# Candidate by candidate: a minibinder on an HD-GYP domain-containing protein

The target is a bacterial HD-GYP domain-containing protein.

Target sequence: MDPIVEVLESAMAVQDPYTVGHQQRVARISLALAREMGLAERQIGNLEIAARLHDFGKISVPMGILSKRGKLSGHEMATLKRHPVTGVHMLKPLTLPTRSFLTIMQHHERINGSGYPFGLTGEDILLEAKILGVADVVEAIASHRPYRLSLGIEQALREIHLNKGILYDTPVVDALARLYSGNMFGDFLCL

Starting binder, the first working design: MTALEALRRLHRKIMRKLDELELDNEDEDLTEEQKKMVDDPFDEFFKFAEESIEDWDDFYANR

Predicted complex (target, then binder):
């Protein structure tokens, strides 16, 4: 499995090295959360695959949409929201675990049903996807401040904490807080 | 029933199968029969999701 993922990462990095770097940092955060929460090794393996490939579908999304700061139009938003499904479409010919595909498809779902692509609520979202979703948000917020990483991490933790039990799974948020108290976070965000 | 409602129902079927297998807590390899119990409904779900993708502007415009 690792050789296949490594080949896909190498191929993607030719066109979009920033997304590959993002995926790798998100994977490190995700696995740290999963281990802190005591997930089984099978779940951790499925999560690693999903995290390293979760944005693969962004290959099909125009950079103008991906880089846009303001409000996206309805069409632009629909195009962006397809990437979890288009990513799985591209990856489906590989013999990846179905749980990894589901985790990729769900990583933008939020527990109150406000996420995408399907608007799932917490009962219908895999734990792996809840972990990946939090890790993805943390990396995205922290990467806005690459030269002031501790400030970026604190901003990310504030967002996650303020929305605990609303957007983000409470056990996952609690695990994130424990990792931060252990001062482990800088090693996972090797920008 | 909307395409989105149908997709959610198919997805919930997959989630119930995963719960029945207790996959969240398993370190053991799945049997071929256990894999098929999840893979078949996932393939059905994913095929329908792909067939619905071109209508996604309406799908998200009302959210």
């Amino acid at each position: 499995m690792d050789p296949i993922v490594e080949v896909l990462e190498s191929a993607m990095a030719v066109q979009d090295p920033y997304t590959v770097g993002h995926q790798q940092r998100v994977a490190r955060i995700s696995l740290a959360l999963a281990r802190e929460m005591g997930l089984a090794e099978r779940q951790i393996g499925n999560l690693e695959i999903a995290a390293r490939l979760h944005d693969f579908g962004k290959i099909s999304v125009p950079m103008g949409i991906l880089s846009k700061r303001g409000k996206l139009s309805g069409h632009e938003m629909a195009t962006l929201k397809r990437h979890p499904v288009t990513g799985v479409h591209m990856l489906k010919p590989l013999t990846l675990p179905t749980r990894s595909f589901l985790t990729i498809m769900q990583h933008h779902e939020r527990i109150n049903g406000s996420g995408y692509p399907f608007g799932l609520t917490g009962e219908d979202i895999l734990l792996e996807a809840k972990i990946l979703g939090v890790a993805d948000v943390v990396e995205a917020i922290a990467s806005h401040r690459p030269y002031r990483l501790s400030l970026g991490i604190e901003q990310a933790l504030r967002e996650i904490h303020l929305n605990k039990g609303i957007l983000y799974d409470t056990p996952v948020v609690d695990a994130l807080a424990r990792l931060y108290s252990g001062n482990m976070f800088g090693d996972f965000l090797c920008l | 029933m909307t395409a989105l409602e149908a997709l959610r129902r198919l997805h919930r079927k997959i989630m119930r199968k995963l719960d029945e297998l207790e996959l969240d807590n398993e370190d053991e390899d799945l049997t071929e029969e256990q894999k098929k119990m999840v893979d078949d409904p996932f393939d059905e779900f994913f095929k329908f999701a792909e067939e619905s993708i071109e209508d996604w502007d309406d799908f998200y415009a009302n959210r």

Every structure and every verdict on binding below is computed, and no experiment stands behind any of them.

## R12H/D57E

What happens when Arg12, on the binder's first helix, becomes His and Asp57, on its second helix, becomes Glu? The candidate is a far poorer predicted binder, so the working design stays as it is. In that design, Arg12 forms a salt bridge with the target's Asp124, while Asp57 only grazes Gly74, His75, Ala78 and Arg82. The model gives the candidate no trustworthy bound pose, so its new contacts can't be read. A likely factor is charge: His is at best partly positive at neutral pH, a weaker partner for an acid than Arg. The two changes aren't separated, though.

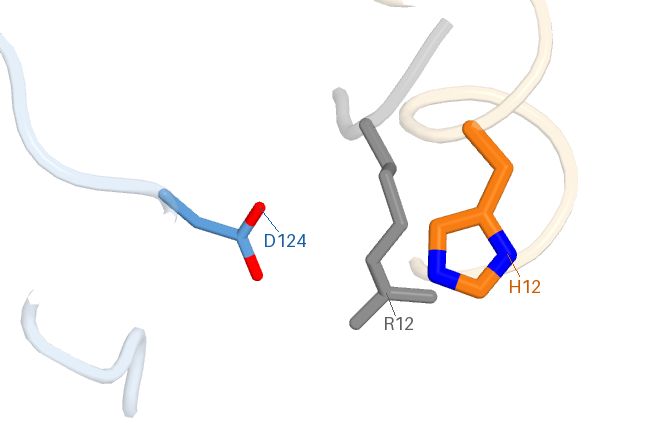
Close-up of R12H laid onto the earlier design's pose, with the old side chain in gray, the new one in orange and the target's Asp124 in blue. Each close-up shows one of several predicted models, with close polar atoms joined by dashes; a bond that most other predictions lack is treated as absent in the text.

## F42D

What if Phe42, on the second helix, becomes Asp? This single change is predicted to be severely damaging, and Phe42 stays. The Phe sits against the target's Lys92, Thr98, Phe101, Leu102 and Met105, a largely hydrophobic group. With Asp there, no reliable pose emerges. The probable reason is that a small, charged side chain can't replace an aromatic ring in such greasy surroundings.

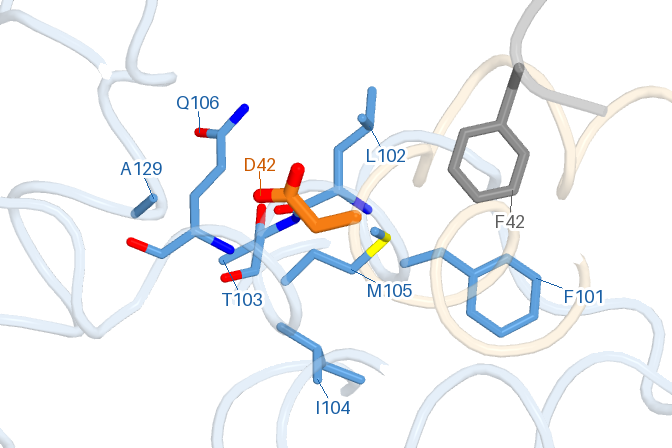
Close-up of F42D laid onto the earlier design's pose, with target residues including Phe101, Leu102 and Met105.

## L18H/R63Y

How does the binder respond when Leu18, on the first helix, becomes His and Arg63, the last residue, becomes Tyr? It is predicted to bind far worse, and neither change is kept. Leu18 has only light contact with the target's Arg99, Leu102 and Leu126. The side chain of Arg63 hydrogen-bonds to the backbone of the target's Gly115. The candidate's pose is too uncertain to show what replaces these contacts, and nothing here tells us which change matters more.

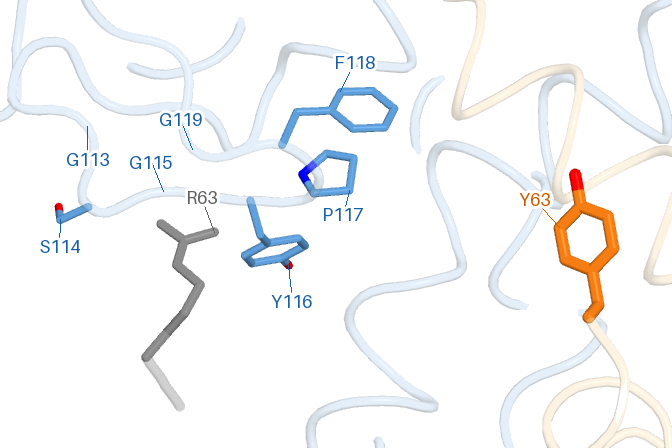
Close-up of R63Y laid onto the earlier design's pose, with target residues Gly113 to Gly119.

## V38I

Val38 is on the second helix. What does one extra carbon do when it becomes Ile? Predicted affinity is higher, and Ile38 joins the working design. The local contacts don't explain it: Val38 packs against the target's Thr98, whereas Ile38 only brushes it. Elsewhere, the binder's Arg8 and His11 now pack on the target's Phe118, and His11 also on Gln106. In exchange, Met15 leaves Asp124 and Ile125, and Asp27 leaves Ala40. The gain may come from a small shift of the whole binder, but that is a guess.

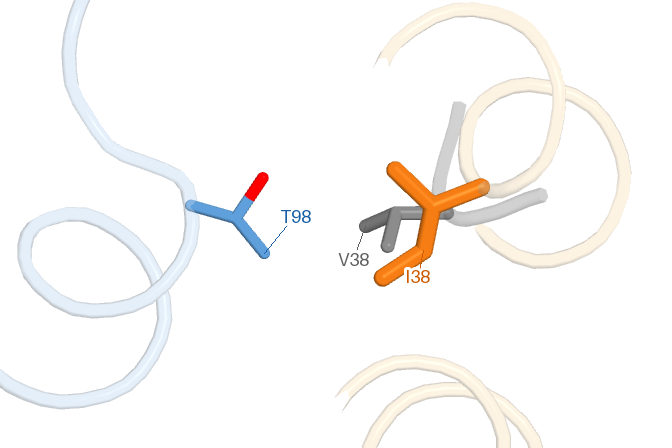
Close-up of V38I, with the old binder laid onto the new pose and the target's Thr98 shown.

## D29E/I38V

Suppose Ile38 returns to Val while Asp29, in the loop between the helices, becomes Glu. Does the binder hold up? The pair makes a poorer predicted binder, and the working design keeps Asp29 and Ile38. Val38 again packs on the target's Thr98, so the loss can't be blamed on missing contact there. Glu29 gives up the slight contact that Asp29 has with the target's Arg42. The result agrees with the earlier preference for Ile38, but the change at 29 could also contribute.

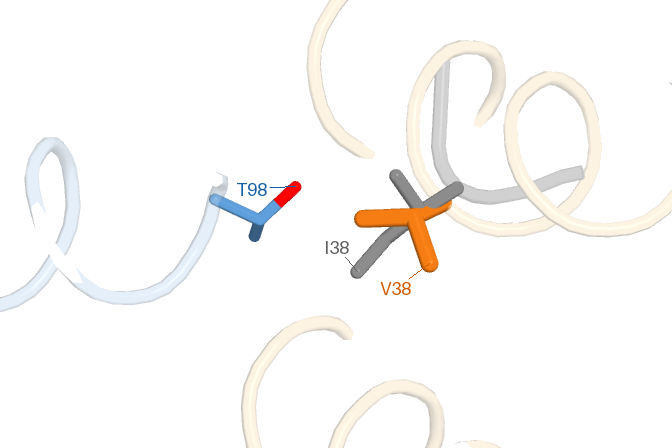
Close-up of I38V, with the target's Thr98.

## R8Y/M15L

Both of these positions are on the first helix. What if Arg8 becomes Tyr and Met15 becomes Leu? Affinity is expected to fall sharply, and both original residues remain. Tyr8 still hydrogen-bonds through its side chain to the backbone of the target's Phe118, but it packs on Leu120 instead of on Phe118. Leu15 keeps Leu126 and swaps Leu102 for Asp124. Farther away, the binder's Asp39 loses its salt bridge with the target's Lys92 and hydrogen-bonds to Thr98 instead. Losing the positive charge at position 8 may hurt, though the change at 15 clouds that reading.

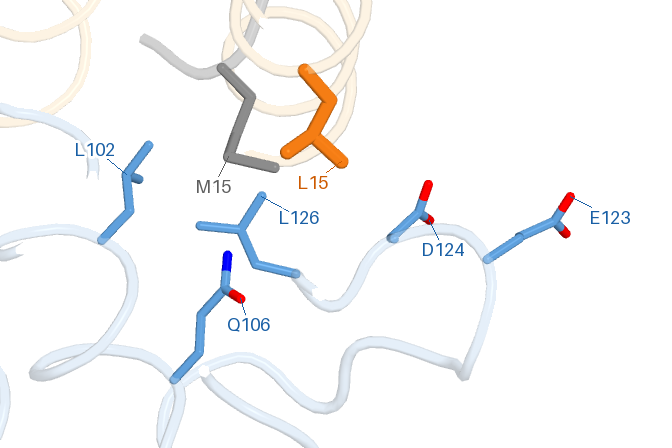
Close-up of M15L, with target residues Leu102, Gln106, Glu123, Asp124 and Leu126.

## D27S/E28L/F46D/Y60M

Can the binder take four changes at once, two in the loop (Asp27 to Ser, Glu28 to Leu) and two on the second helix (Phe46 to Asp, Tyr60 to Met)? The set is predicted to be highly damaging, and none of it is carried forward. Phe46 packs against the target's Val85, Val88 and His89. Tyr60 lies on Ala78, Lys81 and Pro117, with a side-chain hydrogen bond to the backbone of Pro117. Asp27 bonds through its own backbone to Arg42, which Glu28 merely grazes. No dependable pose survives. F46D is a plausible culprit, since it sets a charge against two valines, but the set doesn't isolate it.

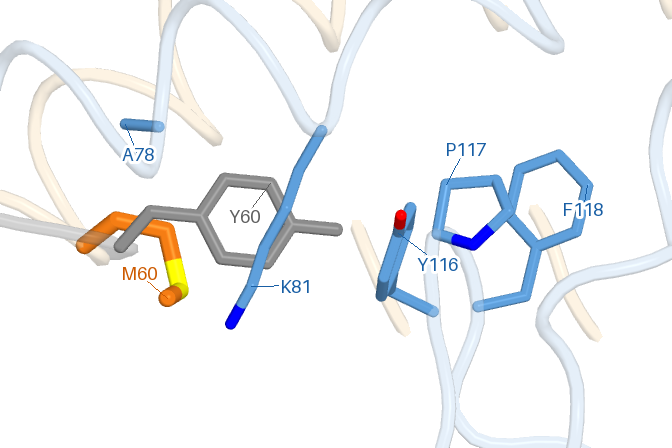
Close-up of Y60M, with target residues Ala78, Lys81, Tyr116, Pro117 and Phe118.

## K35Q/Y60L

What if Lys35 becomes Gln and Tyr60 becomes Leu, both on the second helix? The candidate is a better predicted binder, and both changes enter the working design. Gln35 hydrogen-bonds to the target's Thr98, where Lys35 only skims Thr95. Leu60 gives up Tyr60's hydrogen bond to the Pro117 backbone, but still packs on Ala78, Lys81 and Pro117 and adds Arg82. The binder's Asp19 also gains a salt bridge with the target's Arg99. Leu seems to suit this partly hydrophobic patch, although the two changes share the credit.

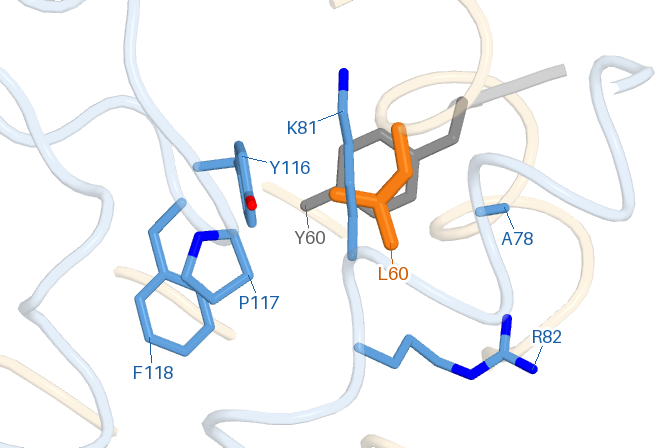
Close-up of Y60L, with target residues Ala78, Lys81, Arg82, Tyr116, Pro117 and Phe118.

## I53Q

Ile53 is on the second helix. Does it matter if this greasy residue becomes the polar Gln? It does: I53Q is predicted to be advantageous, and Gln53 is kept. Both side chains pack on the target's Arg82. Elsewhere, the backbone of the binder's Asp27 regains a hydrogen bond to Arg42, while Phe46 loses its contact with Lys92. One reasonable inference is that a polar side chain is more at home beside a charged Arg.

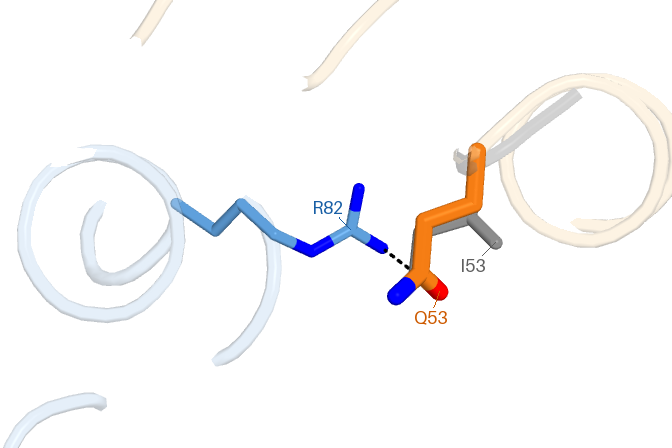
Close-up of I53Q, with the target's Arg82.

## R8W/Q53W

Could large aromatic rings serve at position 8 on the first helix and position 53 on the second? With both Arg8 and Gln53 changed to Trp, the candidate is predicted to bind worse, so both stay. Trp53 actually touches more of the target, reaching Val85 and Thr86 as well as Arg82. Trp8, however, loses the side-chain hydrogen bond to the Phe118 backbone and moves from Phe118 to Leu120. The binder's Leu4 and Leu7 also come away from Phe118. Disruption around Phe118 may outweigh the added contact at 53, but the pair can't be untangled.

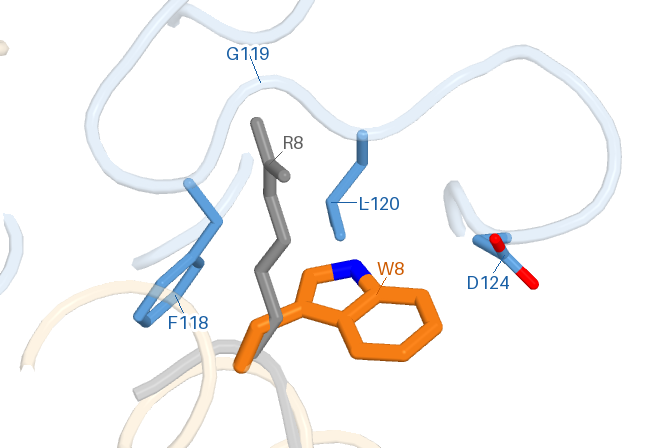
Close-up of R8W, with target residues Phe118, Gly119, Leu120 and Asp124.

## F42Y

Position 42 comes up again, this time with an aromatic ring retained. What does Tyr do there? Predicted affinity is far lower, and Phe42 stays. The contacts hardly account for so large a drop: Tyr42 packs on the target's Lys92 and Thr98 just as Phe42 does, and the only other loss is His11's packing on Gln106. The added polar hydroxyl may be unwelcome near the hydrophobic Leu102 and Met105.

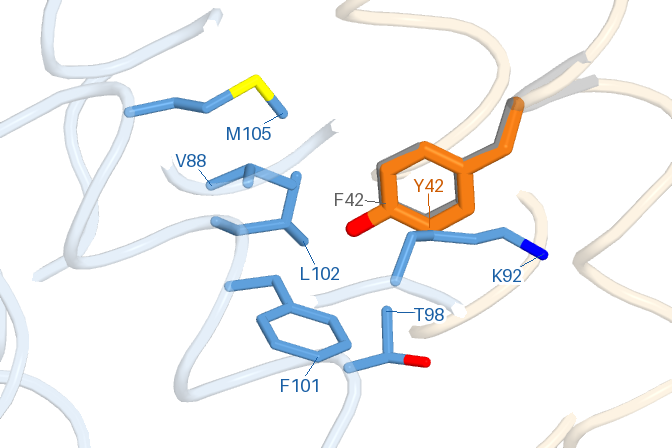
Close-up of F42Y, with target residues Val88, Lys92, Thr98, Phe101, Leu102 and Met105.

## F59W/R63Q

Now the end of the binder: what if Phe59, on the second helix, becomes Trp and Arg63, the last residue, becomes Gln? Together they are expected to enhance affinity, and both are carried forward. Phe59 packs on the target's Phe118 alone, whereas the larger Trp59 also covers Pro117 and Gly119. Arg63 makes a backbone hydrogen bond to Lys81 and side-chain bonds to the backbone of Gly113 and Ser114. Gln63 has one side-chain bond, to the backbone of Gly115, while Leu60's backbone picks up the link to Lys81. The wider aromatic surface at 59 probably helps, but the share of each change is unknown.

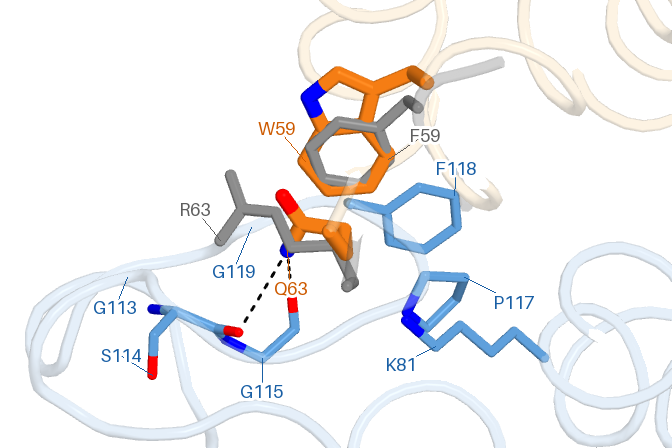
Close-up of R63Q and F59W, with target residues including Lys81, Gly115, Pro117, Phe118 and Gly119.

## D19A/L21F/E26G/F45L

What do four scattered changes do: Asp19 to Ala and Leu21 to Phe on the first helix, Glu26 to Gly in the loop, and Phe45 to Leu on the second helix? The candidate is a better predicted binder, and all four join the working design. Positions 21 and 26 have no lasting contact with the target before or after, and Ala19 drops only a faint touch on Arg99. Leu45 keeps Phe118 but leaves Val85 and Met105. Meanwhile the binder's Glu22 packs on Arg99, His11 on Leu120 and Ile38 on Thr98. The contacts don't show which change brings the benefit.

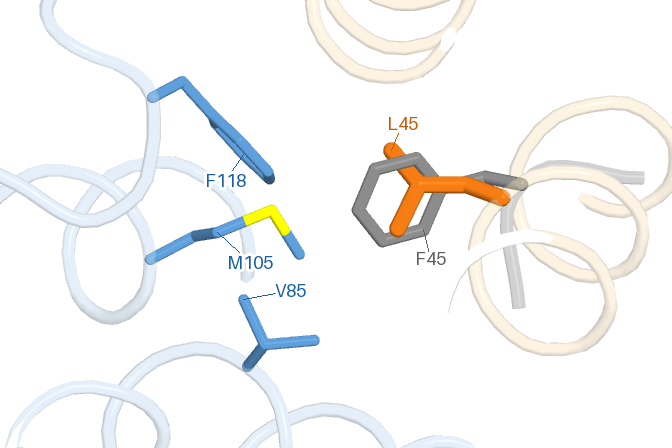
Close-up of F45L, with target residues Val85, Met105 and Phe118.

## L7E/R12K/I14E/D57N

Three of these changes are on the first helix (Leu7 to Glu, Arg12 to Lys, Ile14 to Glu) and one is on the second (Asp57 to Asn). How does the set fare? It is predicted to bind far worse, and the working design is unchanged. Leu7 packs on the target's Phe118 and Ile14 on Leu102. Arg12 has its salt bridge with Asp124, and Asp57 now has one with Arg82. The candidate has no pose worth trusting. Placing two acids against hydrophobic residues is a likely cause, but the loss can't be divided among the four.

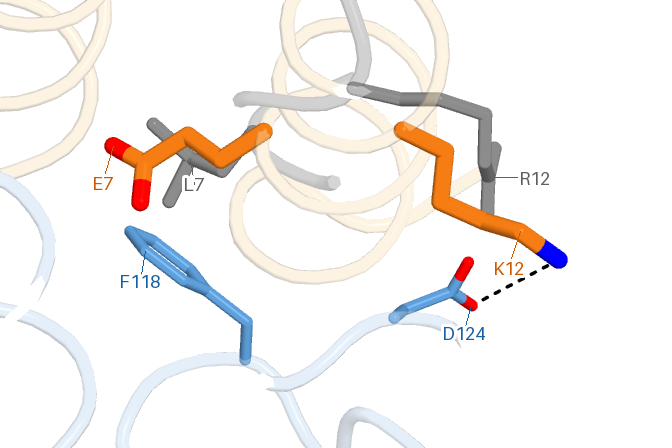
Close-up of L7E and R12K, with target residues Phe118 and Asp124.

## L4F/R8L/D29Q/Q63E

What if Leu4 becomes Phe and Arg8 becomes Leu on the first helix, Asp29 becomes Gln in the loop, and Gln63 becomes Glu at the end? This set makes a far poorer predicted binder, and none of it is kept. Phe4 still packs on the target's Phe118. Leu8, however, loses the hydrogen bond to the Phe118 backbone and makes only slight contact. Gln29 loses Asp29's salt bridge with Arg42, as expected for an uncharged side chain. Glu63 loses its predecessor's bonds to the backbone of Ser114 and Gly115. Any of these three losses could matter.

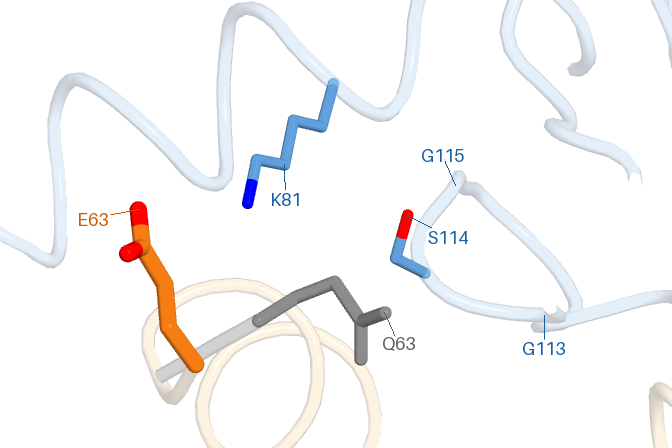
Close-up of Q63E, with target residues Lys81, Gly113, Ser114 and Gly115.

## R8K

Position 8 is now tested alone. Is Lys an adequate stand-in for Arg? The change is predicted to be tolerated, with affinity about the same, and the working design keeps Arg8. Lys8 lacks the hydrogen bond to the Phe118 backbone, but it packs on both Phe118 and Leu120. The retained positive charge may be what makes the swap harmless.

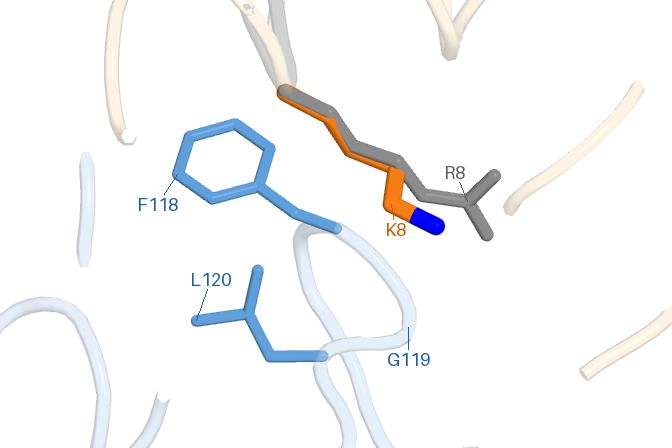
Close-up of R8K, with target residues Phe118, Gly119 and Leu120.

## E28D

What does shortening an acid in the loop do, when Glu28 becomes Asp? Hardly anything: predicted affinity is essentially unchanged, and Glu28 stays. Either residue touches the target's Arg42 only lightly, and the charge is the same, so a neutral result is unsurprising.

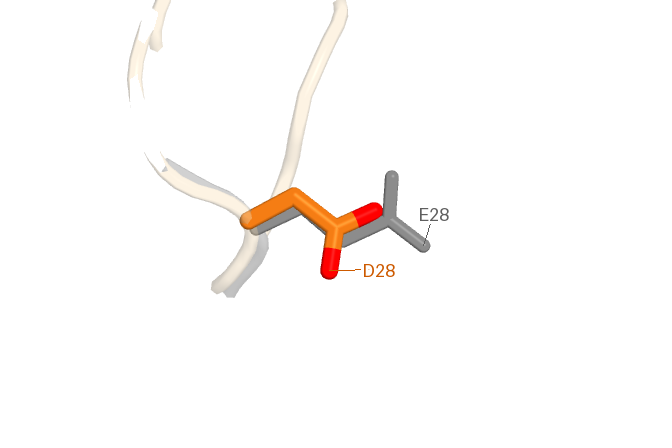
Close-up of E28D, where no target residue is close enough to be drawn.

## L18T/F46H/Q53E/L60W

Last, what if Leu18 on the first helix becomes Thr, while on the second helix Phe46 becomes His, Gln53 becomes Glu and Leu60 becomes Trp? Affinity is expected to be greatly reduced, and the working design stands. Glu53 gains a salt bridge with the target's Arg82, and Trp60 gains a side-chain hydrogen bond to the Pro117 backbone. Against that, His46 loses Val85 and Val88, Thr18 loses Thr98, and Trp60 loses Ala78 and the backbone bond to Lys81. The loss of hydrophobic contact may outweigh the new polar links, though no single change can be blamed.

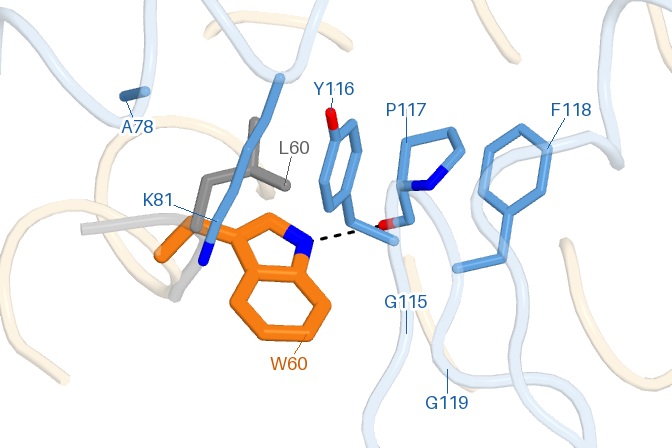
Close-up of L60W, with target residues including Ala78, Lys81, Tyr116, Pro117 and Phe118.

## The final design

The overall best is the working design after D19A/L21F/E26G/F45L, which also carries V38I, K35Q/Y60L, I53Q and F59W/R63Q. It is a far better predicted binder than the starting design.

Final sequence: MTALEALRRLHRKIMRKLAEFELDNGDEDLTEEQQKMIDDPFDELFKFAEESQEDWDDWLANQ

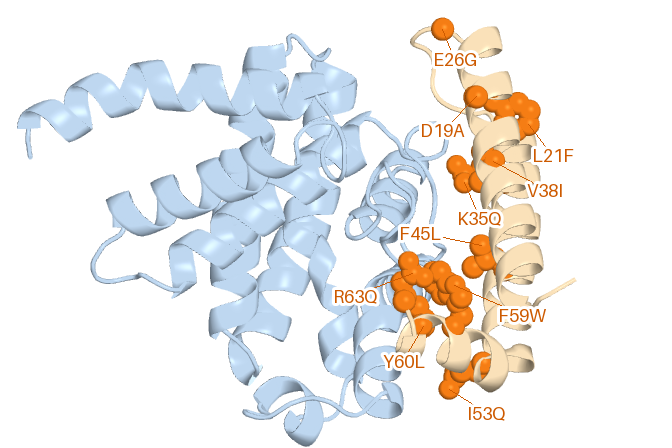
The whole final complex, with the target in pale blue, the binder in pale orange and the side chains that differ from the start as orange spheres.

## What this target wants from a binder

The predictions favor a hydrophobic core on the second helix. Position 42 gives the clearest lesson: it wants Phe, since Asp and even Tyr are badly damaging on their own. Phe46, against the target's Val85 and Val88, looks similar, but its replacements were only tried in groups. Ile is favored at 38, Leu at 60 and Trp at 59, the last two with support only from paired changes.

On the first helix, Leu4, Leu7 and Ile14 meet the target's Phe118 and Leu102, and acids at 7 and 14 are best avoided. Position 8 seems to want a positive charge: Lys matches Arg, while Tyr, Trp and Leu all appear in poorer candidates, each alongside other changes.

Charge pairing matters around the edges. Arg12 faces the target's Asp124, Asp57 faces Arg82 and Asp29 faces Arg42, and it is prudent to keep all three. Gln suits position 53, beside Arg82, better than Ile does. At position 63, Gln reaches the backbone of the target's Ser114 and Gly115, and Glu loses that link. Position 28 is undemanding, at least between Glu and Asp.

More contact is not always better, as the Trp at 53 and the Ile at 38 both suggest. Where changes arrived together, testing them singly would show which ones count.